The target is NADH-quinone oxidoreductase subunit C from an Armatimonadota bacterium, possibly just one domain of it.

Target sequence: MDVSETQAEKCVAVEKVRECFPEYFRDASTFRGEQTLVIAREGLLPVLQLLRDDPHLRFDFLADLTAVDFLPREPRFDIVYHLKSLSRNVRLRVKVGVPEEDAVIESAVALWPGAEWLEREVFDLFGICFRNHPDLRRILLPDEWEGHPLRKDFPMGKVAVSFTKTRAL

Starting nanobody, numbered sequentially along the chain: QVQLVESGGGLVQAGGSLRLSCGASGTTFIPNFMGWYRQASGKQRELVASITDEGIISYADSVKGRFTISRDNAKNTVYLQMNSLKPEDTAVYYCKALLFLRRDTNVYWGQGTQVTVSS

Structure prediction before any mutation:
């Protein structure tokens, strides 16, 4: 257990979150040079703002926002924020667990406008709602579509036609 | 020296209201984050409400619709308007501030103000 702390490079972002928001810190890991930070859903916006605005961090670019369904895990979903500091050329993955029975999380659009479309995609495919999103509606699937096809318990017989995100504007 | 001083706590009957204030002194910088936390006896401290210098507001689910956070940057003060108070809101309420200064981000806590809601 202590071996990882004595042999791993300290991550400035992880240390800053531990210092400023220990109440929301859950875990941190490094795999093949990629840093991952796990935080409580309740601390999402304060922690993300710290990561974006702290003078030593400056994660000013949201490169991607995705979700993973870990059924039967509790909480069932991870929301995954792929952040980058452009000036420091450093990446950070932030994961937040979201339970199935209350599949809601705050929108990050106030911090990065680019979150708007990414959050609509997650909503469309997983049924995870983003509070305070300016226009949370389906973007990939037709409005009439029932269910969320990237959920692990989505009925297998319902997928007759699949439209993917390869359709560009 | 930056100091946070809470005020406005006290004893109130269920259904009543209180307004907490937290003034930041010893700095001319506007805190980038200000939050109200509470700690009931025997429990861990929890976030109640927060507001950033960009106006991003968050509430704990247990207080949504009853509590309102606001700030007055001219006075370097954050407020928590607490309405429809319940006995489970009884706790010591703490103010927290983060300042993103040029050399580092500094964390400050107030000493707390007691809120007691009688049934």
């Amino acid at each position: 257990m202590d071996v990882s702390e004595t042999q791993a490079e300290k991550c400035v972002a992880v240390e800053k979150v531990r210092e400023c928001f220990p109440e929301y810190f859950r875990d941190a890991s490094t795999f093949r040079g990629e840093q991952t930070l796990v935080i409580a859903r309740e601390g999402l916006l304060p922690v993300l703002q710290l990561l974006r605005d702290d003078p030593h961090l400056r994660f000013d670019f949201l490169a991607d926002l995705t979700a993973v369904d870990f059924l039967p895990r509790e909480p069932r979903f991870d929301i995954v924020y792929h952040l980058k500091s452009l000036s420091r050329n450093v990446r950070l993955r932030v994961k937040v667990g979201v339970p199935e029975e209350d599949a809601v999380i705050e929108s990050a659009v106030a911090l990065w406008p680019g979150a708007e479309w990414l959050e609509r995609e997650v909503f469309d495919l997983f049924g995870i709602c983003f509070r305070n999103h300016p226009d949370l509606r389906r973007i990939l699937l037709p409005d009439e579509w029932e269910g969320h096809p990237l959920r692990k318990d989505f009925p297998m017989g319902k997928v007759a036609v699949s439209f993917t995100k390869t359709r560009a504007l | 020296q930056v100091q946070l001083v809470e005020s406005g706590g006290g004893l109130v009957q269920a259904g009543g209201s209180l307004r907490l204030s937290c003034g930041a002194s010893g700095t001319t910088f506007i805190p980038n984050f200000m939050g109200w936390y509470r700690q009931a006896s025997g429990k861990q401290r929890e976030l109640v409400a927060s507001i950033t210098d960009e106006g991003i507001i968050s509430y704990a689910d247990s207080v949504k619709g009853r509590f309102t956070i606001s700030r007055d940057n001219a006075k370097n003060t954050v407020y928590l308007q607490m309405n429809s108070l319940k006995p489970e809101d009884t706790a010591v309420y703490y103010c927290k501030a983060l300042l993103f200064l040029r050399r580092d981000t500094n964390v400050y806590w107030g000493q707390g103000t007691q809120v007691t809601v009688s049934s």

The structures and binding effects that follow all come from computation, not from measurement.

## Design 1: F33Y + E54L

We begin with Phe33 in the binder's CDR1, which rests on target Phe21 and Pro46, and Glu54 in CDR2, which forms a salt bridge with target Arg52 but lies near the target's negative Asp53. In this model, F33Y + E54L appears to leave the binder better at binding, and it becomes the incumbent.

Tyr33 keeps both ring contacts, while Leu54 lies against target Gln49. Relief from charge repulsion may outweigh the lost salt bridge, though either mutation could be responsible.

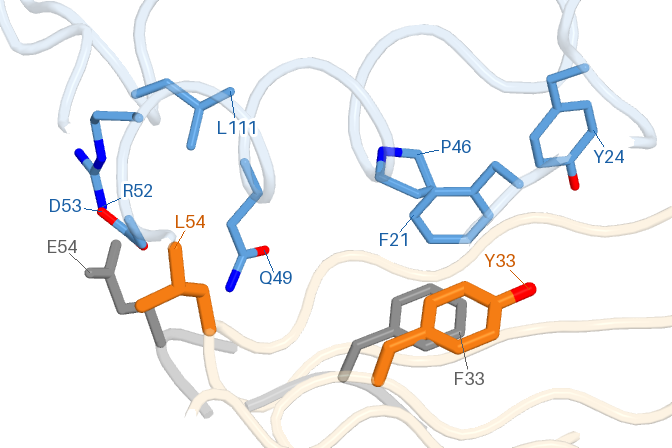
F33Y and E54L near target Phe21, Pro46, Gln49, Arg52 and Asp53, with old side chains gray, new ones orange and target residues blue. Dashes in these pictures mark polar contacts in a single prediction; the description keeps to bonds found in a majority of the models.

## Design 2: D53Y + F100H

The binder's own Asp53, in CDR2, hydrogen-bonds to target Gln49, and its Phe100, in CDR3, leans on target Leu50 and Asp53. Next to the incumbent, the D53Y + F100H variant is predicted to bind worse.

Tyr53 touches Gln49 without the hydrogen bond, and the more polar His100 loses Leu50. Either loss could matter, so both mutations are left behind.

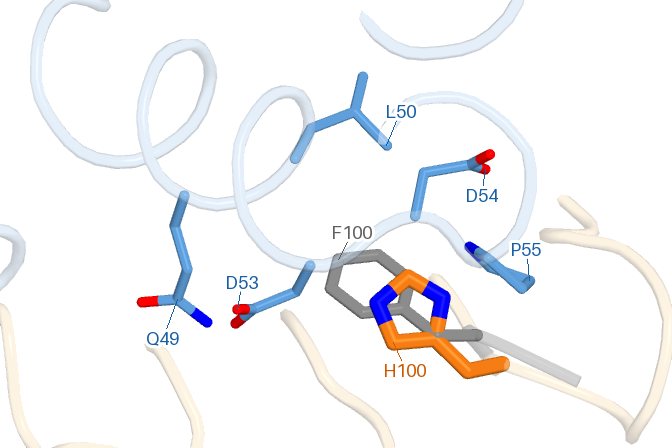
F100H beside target Gln49, Leu50 and Asp53.

## Design 3: P31I + L54E

Binder Pro31, in CDR1, has no lasting contact with the target, while Leu54 sits against target Gln49. The P31I + L54E variant's computed affinity decreases.

Ile31 finds no partner either. Glu54 recovers both the salt bridge to target Arg52 and the proximity to target Asp53. That fits a preference for leucine here, although removing the proline could also unsettle CDR1.

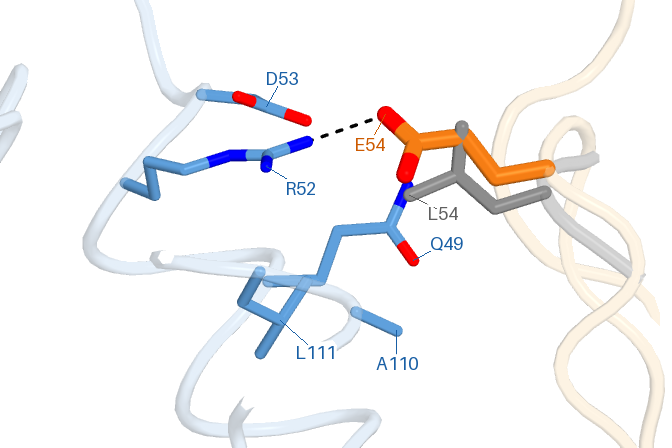
L54E among target Gln49, Arg52 and Asp53.

## Design 4: L54I + L98Y

Now binder Leu54, on target Gln49, changes together with CDR3's Leu98, which nestles against target Cys20 and Phe21. Owing to L54I + L98Y, the modelled complex weakens.

Ile54 still meets Gln49. Tyr98 keeps Cys20 but leaves Phe21, reaching target Leu50 and hydrogen-bonding to target Asp54. Meanwhile, binder Asp104 loses its salt bridge to target Lys16. The bulky ring may be displacing CDR3, but its effect is not isolated.

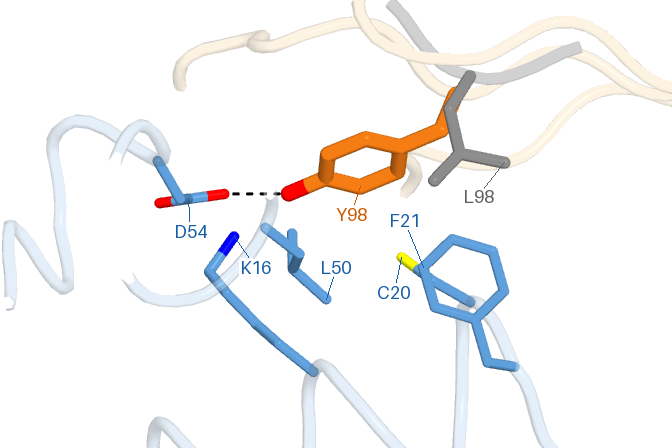
L98Y with target Lys16, Cys20, Phe21, Leu50 and Asp54.

## Design 5: L98K + F100Y

Consider L98K + F100Y. Binder Leu98 covers target Cys20 and Phe21, and Phe100 touches target Leu50 and Asp53. Relative to the incumbent, predicted affinity is sharply lowered.

No reliable binding geometry emerges, so we have no new contacts to read. Burying a lysine's charge against a nonpolar patch is a plausible cause, though the added hydroxyl at position 100 may contribute.

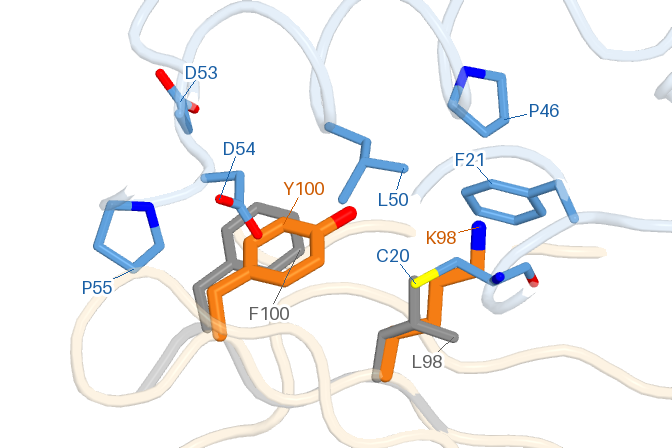
L98K and F100Y laid onto the earlier design's pose, near target Cys20, Phe21, Leu50 and Asp53.

## Design 6: F100G

Here we remove the binder's Phe100 side chain, which lies on target Leu50 and Asp53. The F100G mutant should, by prediction, bind about as well as the incumbent, which stays in place.

Gly100 makes no persistent contact, while binder Thr105 gains a backbone hydrogen bond to target Lys16. The ring seems dispensable, which points suspicion toward D53Y and L98K in the earlier pairs, without clearing histidine or tyrosine at 100.

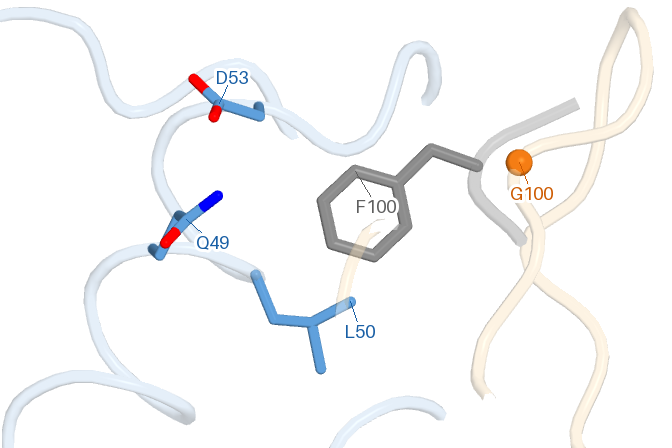
F100G next to target Gln49, Leu50 and Asp53.

## Design 7: Y33N

Binder Tyr33 spans target Phe21 and Pro46. In this model, Y33N appears to leave the binder far worse at binding.

Asn33 reaches Phe21 but not Pro46, and binder Leu54 slips off target Gln49. With only one mutation, the attribution is clean. A small polar amide probably cannot replace the broad surface that a ring presents to these two nonpolar residues.

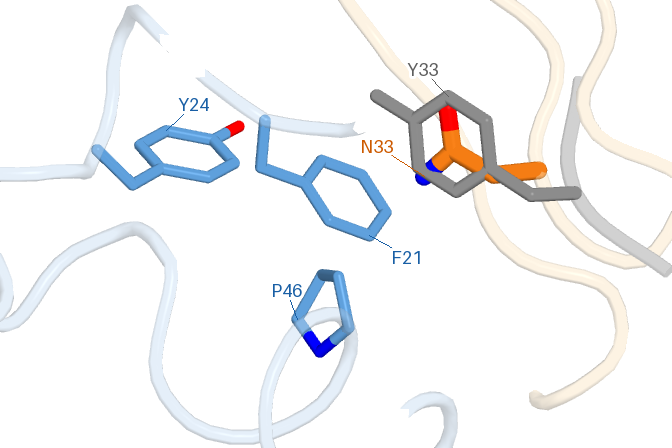
Y33N facing target Phe21, Tyr24 and Pro46.

## Design 8: L98T + V107P

Two CDR3 residues share target Cys20: Leu98, which also meets target Phe21, and Val107. Next to the incumbent, the L98T + V107P variant binds worse in the prediction.

The shorter Thr98 keeps only Cys20, and Pro107 merely grazes target Glu19 and Cys20. The loop also loses its hydrogen bond to target His56 and its salt bridge to target Lys16. Thinner packing and a proline-constrained backbone could each play a part.

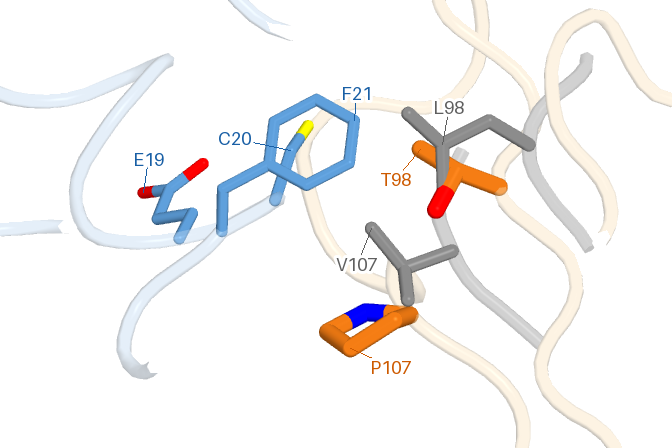
L98T and V107P beside target Glu19, Cys20 and Phe21.

## Design 9: T52A

Thr52, in the binder's CDR2, hydrogen-bonds to target Gln49. The T52A variant's predicted affinity is roughly maintained, and we keep the incumbent.

Ala52 has no hydroxyl and only brushes Gln49, while binder Thr105 picks up a backbone bond to target Lys16. The threonine's bond may be worth little, perhaps because binder Asp53 also engages Gln49.

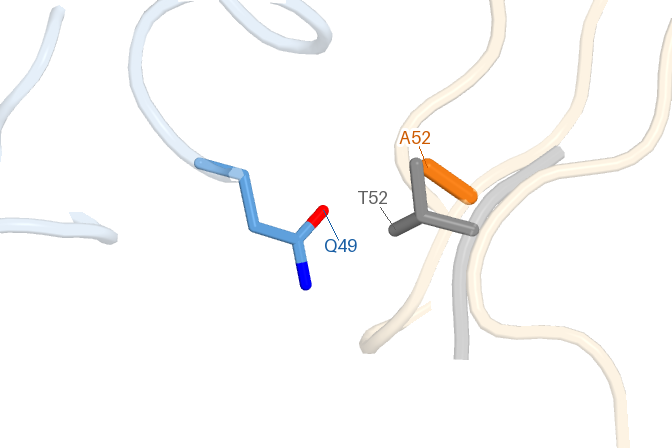
T52A beside target Gln49.

## Design 10: Y33M + R102Y

Binder Tyr33 rests on target Phe21 and Pro46, whereas Arg102, in CDR3, scarcely reaches target Pro55. Owing to Y33M + R102Y, the complex is predicted to weaken.

Met33 only skims Phe21. Tyr102 takes over the backbone hydrogen bond to target His56 from binder Arg103. A flexible nonpolar chain seems a poor substitute for the ring at 33, though the CDR3 shift may share the blame.

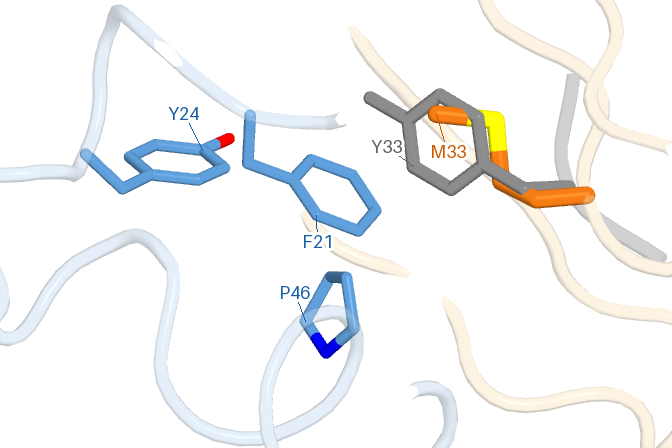
Y33M near target Phe21, Tyr24 and Pro46.

## Design 11: I56F + K96V

Consider I56F + K96V. The binder's Ile56, in CDR2, touches target Leu45. Its Lys96, in CDR3, hydrogen-bonds to the backbone of target Cys20 and pairs with target Glu23. Relative to the incumbent, computed affinity is greatly lowered.

The model cannot place this binder with confidence. Valine can make neither of the lysine's polar interactions, which suggests a cause, but this pair alone cannot separate the mutations.

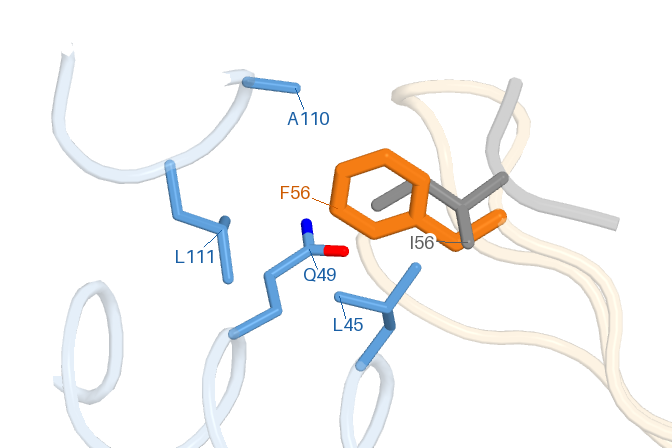
I56F with target Leu45, Gln49, Ala110 and Leu111.

## Design 12: Y33S + R103N

Binder Tyr33 covers target Phe21 and Pro46, and Arg103, in CDR3, makes a backbone hydrogen bond to target His56. The Y33S + R103N mutant is expected to bind less avidly than the incumbent.

Ser33 has no stable contact, while Asn103 preserves the bond and adds target Pro55. The missing ring is the likelier cause. The contacts do not explain why this pair suffers less than Y33N.

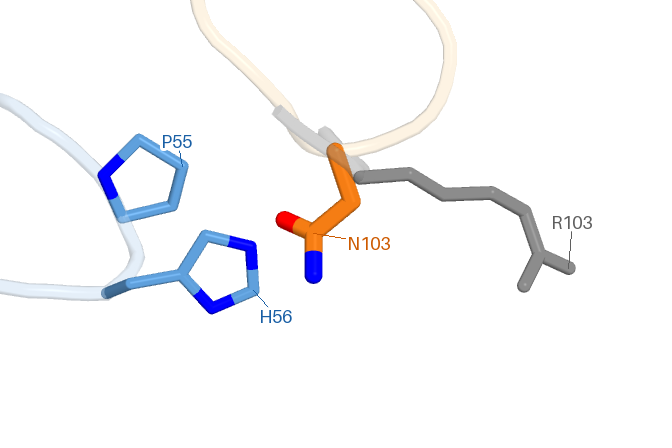
R103N beside target Pro55 and His56.

## Design 13: I56F

This time binder Ile56, which touches target Leu45, changes by itself. In this model, I56F appears to leave the binder better at binding, giving us a new incumbent.

Phe56 retains Leu45 and extends to target Ala110 and Leu111, so the larger ring probably covers this hydrophobic patch more fully. We can now trace the large predicted loss in design 11 to K96V, at least in that combination.

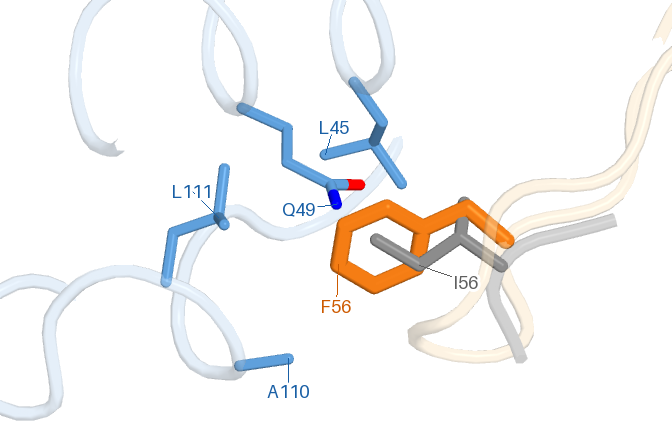
I56F against target Leu45, Gln49, Ala110 and Leu111.

## Design 14: L101G + R103D

In the binder's CDR3, Leu101 hardly touches target Pro55, and Arg103 has its backbone bond to target His56. Next to the incumbent, the L101G + R103D variant is predicted to bind about equally well, and it is not carried forward.

Both contacts persist despite a deleted side chain and a reversed charge. This stretch apparently relies on its main chain.

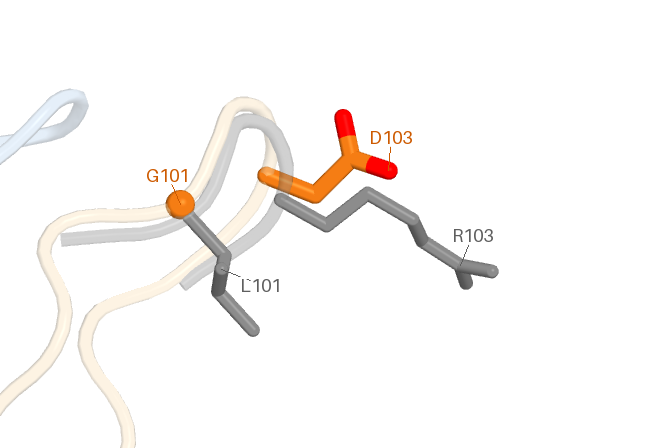
L101G and R103D, with no target residue close enough to be drawn.

## Design 15: S58V + V107I

Binder Ser58, in CDR2, makes glancing contact with target Glu42, and Val107 sits on target Cys20. The S58V + V107I variant's predicted affinity increases, and it becomes the incumbent.

Val58 settles on target Pro46, and Ile107 reaches target Glu19 as well as Cys20. Binder Phe56 adds target Gln49, while Thr105 leaves target Leu50. Both mutations add nonpolar surface against target helices, a likely benefit that we cannot divide between them.

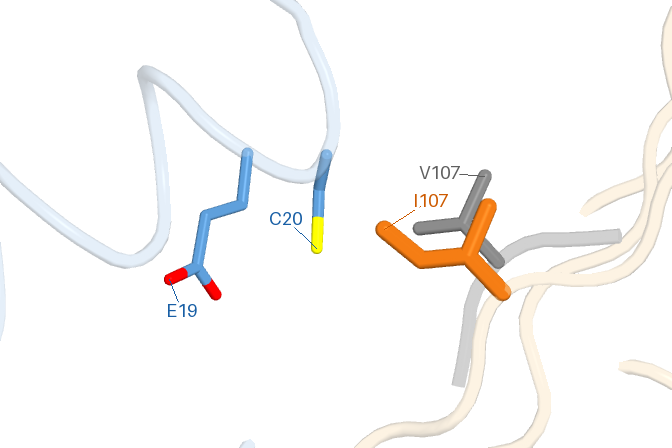
V107I against target Glu19 and Cys20.

## Design 16: Y33D

We return to binder Tyr33, on target Phe21 and Pro46. Owing to Y33D, the modelled complex weakens severely.

No dependable pose is found. Aspartate would remove the ring and put a negative charge against a nonpolar surface, probably at a high cost in lost hydration.

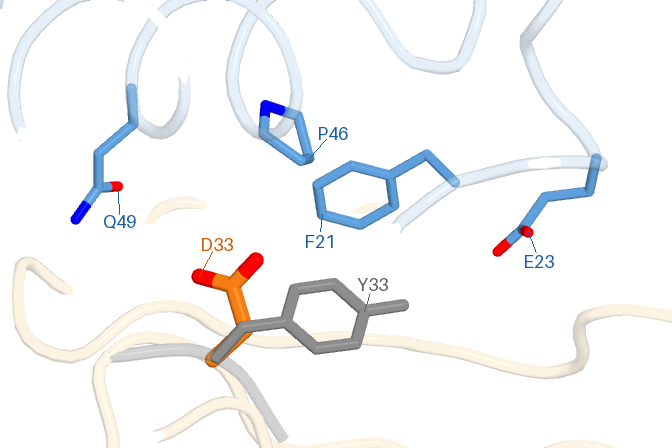
Y33D laid onto the earlier design's pose, near target Phe21, Glu23 and Pro46.

## Design 17: R103P

Consider R103P, at the binder residue whose backbone bonds to target His56. Predicted affinity is neither clearly raised nor lowered, so the incumbent stands.

Pro103 keeps the bond, presumably through its carbonyl, since proline has no amide hydrogen. Binder Arg102 now rests on target Pro55 but approaches the positive target Arg58. Once more, the side chain at 103 seems to matter little.

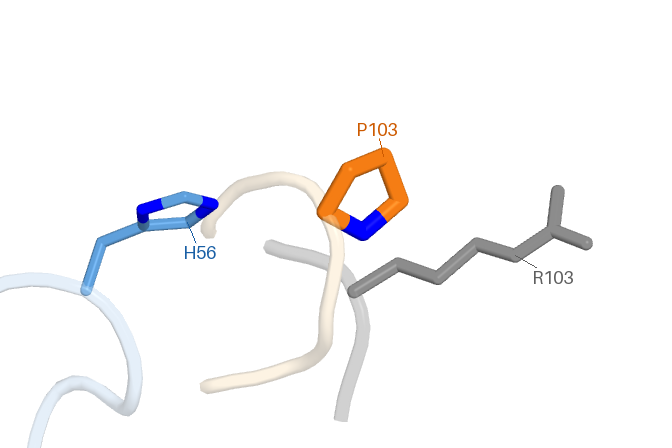
R103P beside target His56.

## Design 18: Y33K + I107E

Binder Tyr33 lies on target Phe21 and Pro46, and Ile107 on target Glu19 and Cys20. The Y33K + I107E mutant is expected to bind far less avidly than the incumbent.

The model offers no trustworthy arrangement. Both mutations put charges where there was close packing, and Glu107 could also repel Glu19. Either might be enough.

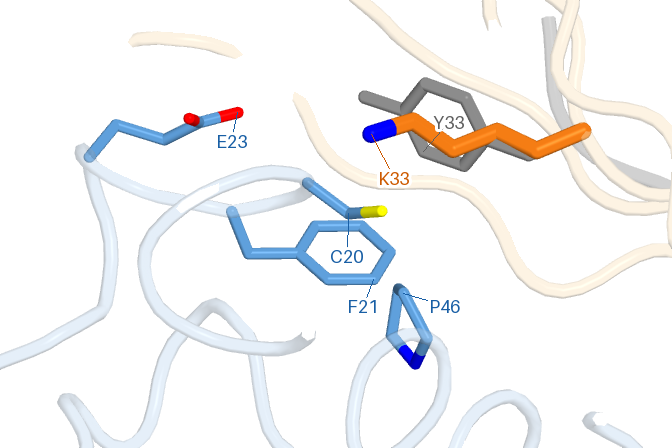
Y33K near target Cys20, Phe21, Glu23 and Pro46.

## What this target wants

The best overall is design 15, carrying F33Y + E54L + I56F + S58V + V107I. It has a confidently modelled interface and is predicted to bind far better than the starting nanobody.

Final sequence: QVQLVESGGGLVQAGGSLRLSCGASGTTFIPNYMGWYRQASGKQRELVASITDLGFIVYADSVKGRFTISRDNAKNTVYLQMNSLKPEDTAVYYCKALLFLRRDTNIYWGQGTQVTVSS

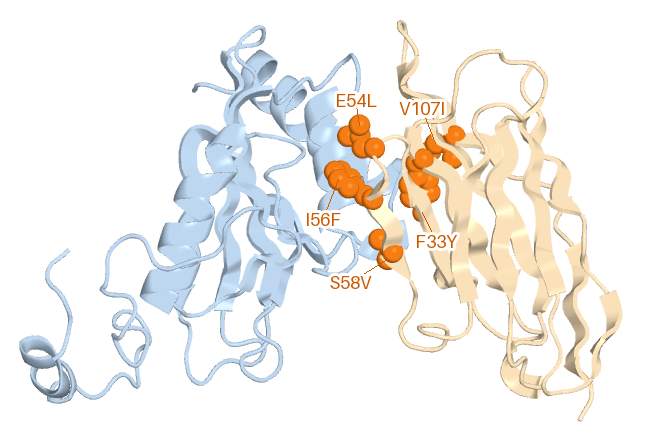
The whole final complex, with the target pale blue, the binder pale orange and side chains that differ from the start as orange spheres.

The predictions favor an aromatic ring at binder position 33, over target Phe21 and Pro46, and phenylalanine at 56, over target Leu45, Ala110 and Leu111. With evidence only from paired mutations, they also favor leucine at 54 against target Gln49, valine at 58 against target Pro46, and Leu98 and Ile107 around target Cys20.

Among the binder's polar residues, they favor keeping Lys96, which retains its bond to the target's Cys20 backbone in the final model, and more tentatively Asp53, bonded to target Gln49. Framework Tyr37 and Leu47 meet target Glu23 and Tyr24 but remain untested. The binder's side chains at 52, 100, 101 and 103 appear more forgiving.

What the predictions disfavor most clearly is losing the ring at 33. Designs that remove Lys96, resize Leu98 or place a charge at 98 or 107 also fare poorly. Overall, they favor well-fitted nonpolar side chains on the target's hydrophobic patches, with the lysine anchor left in place.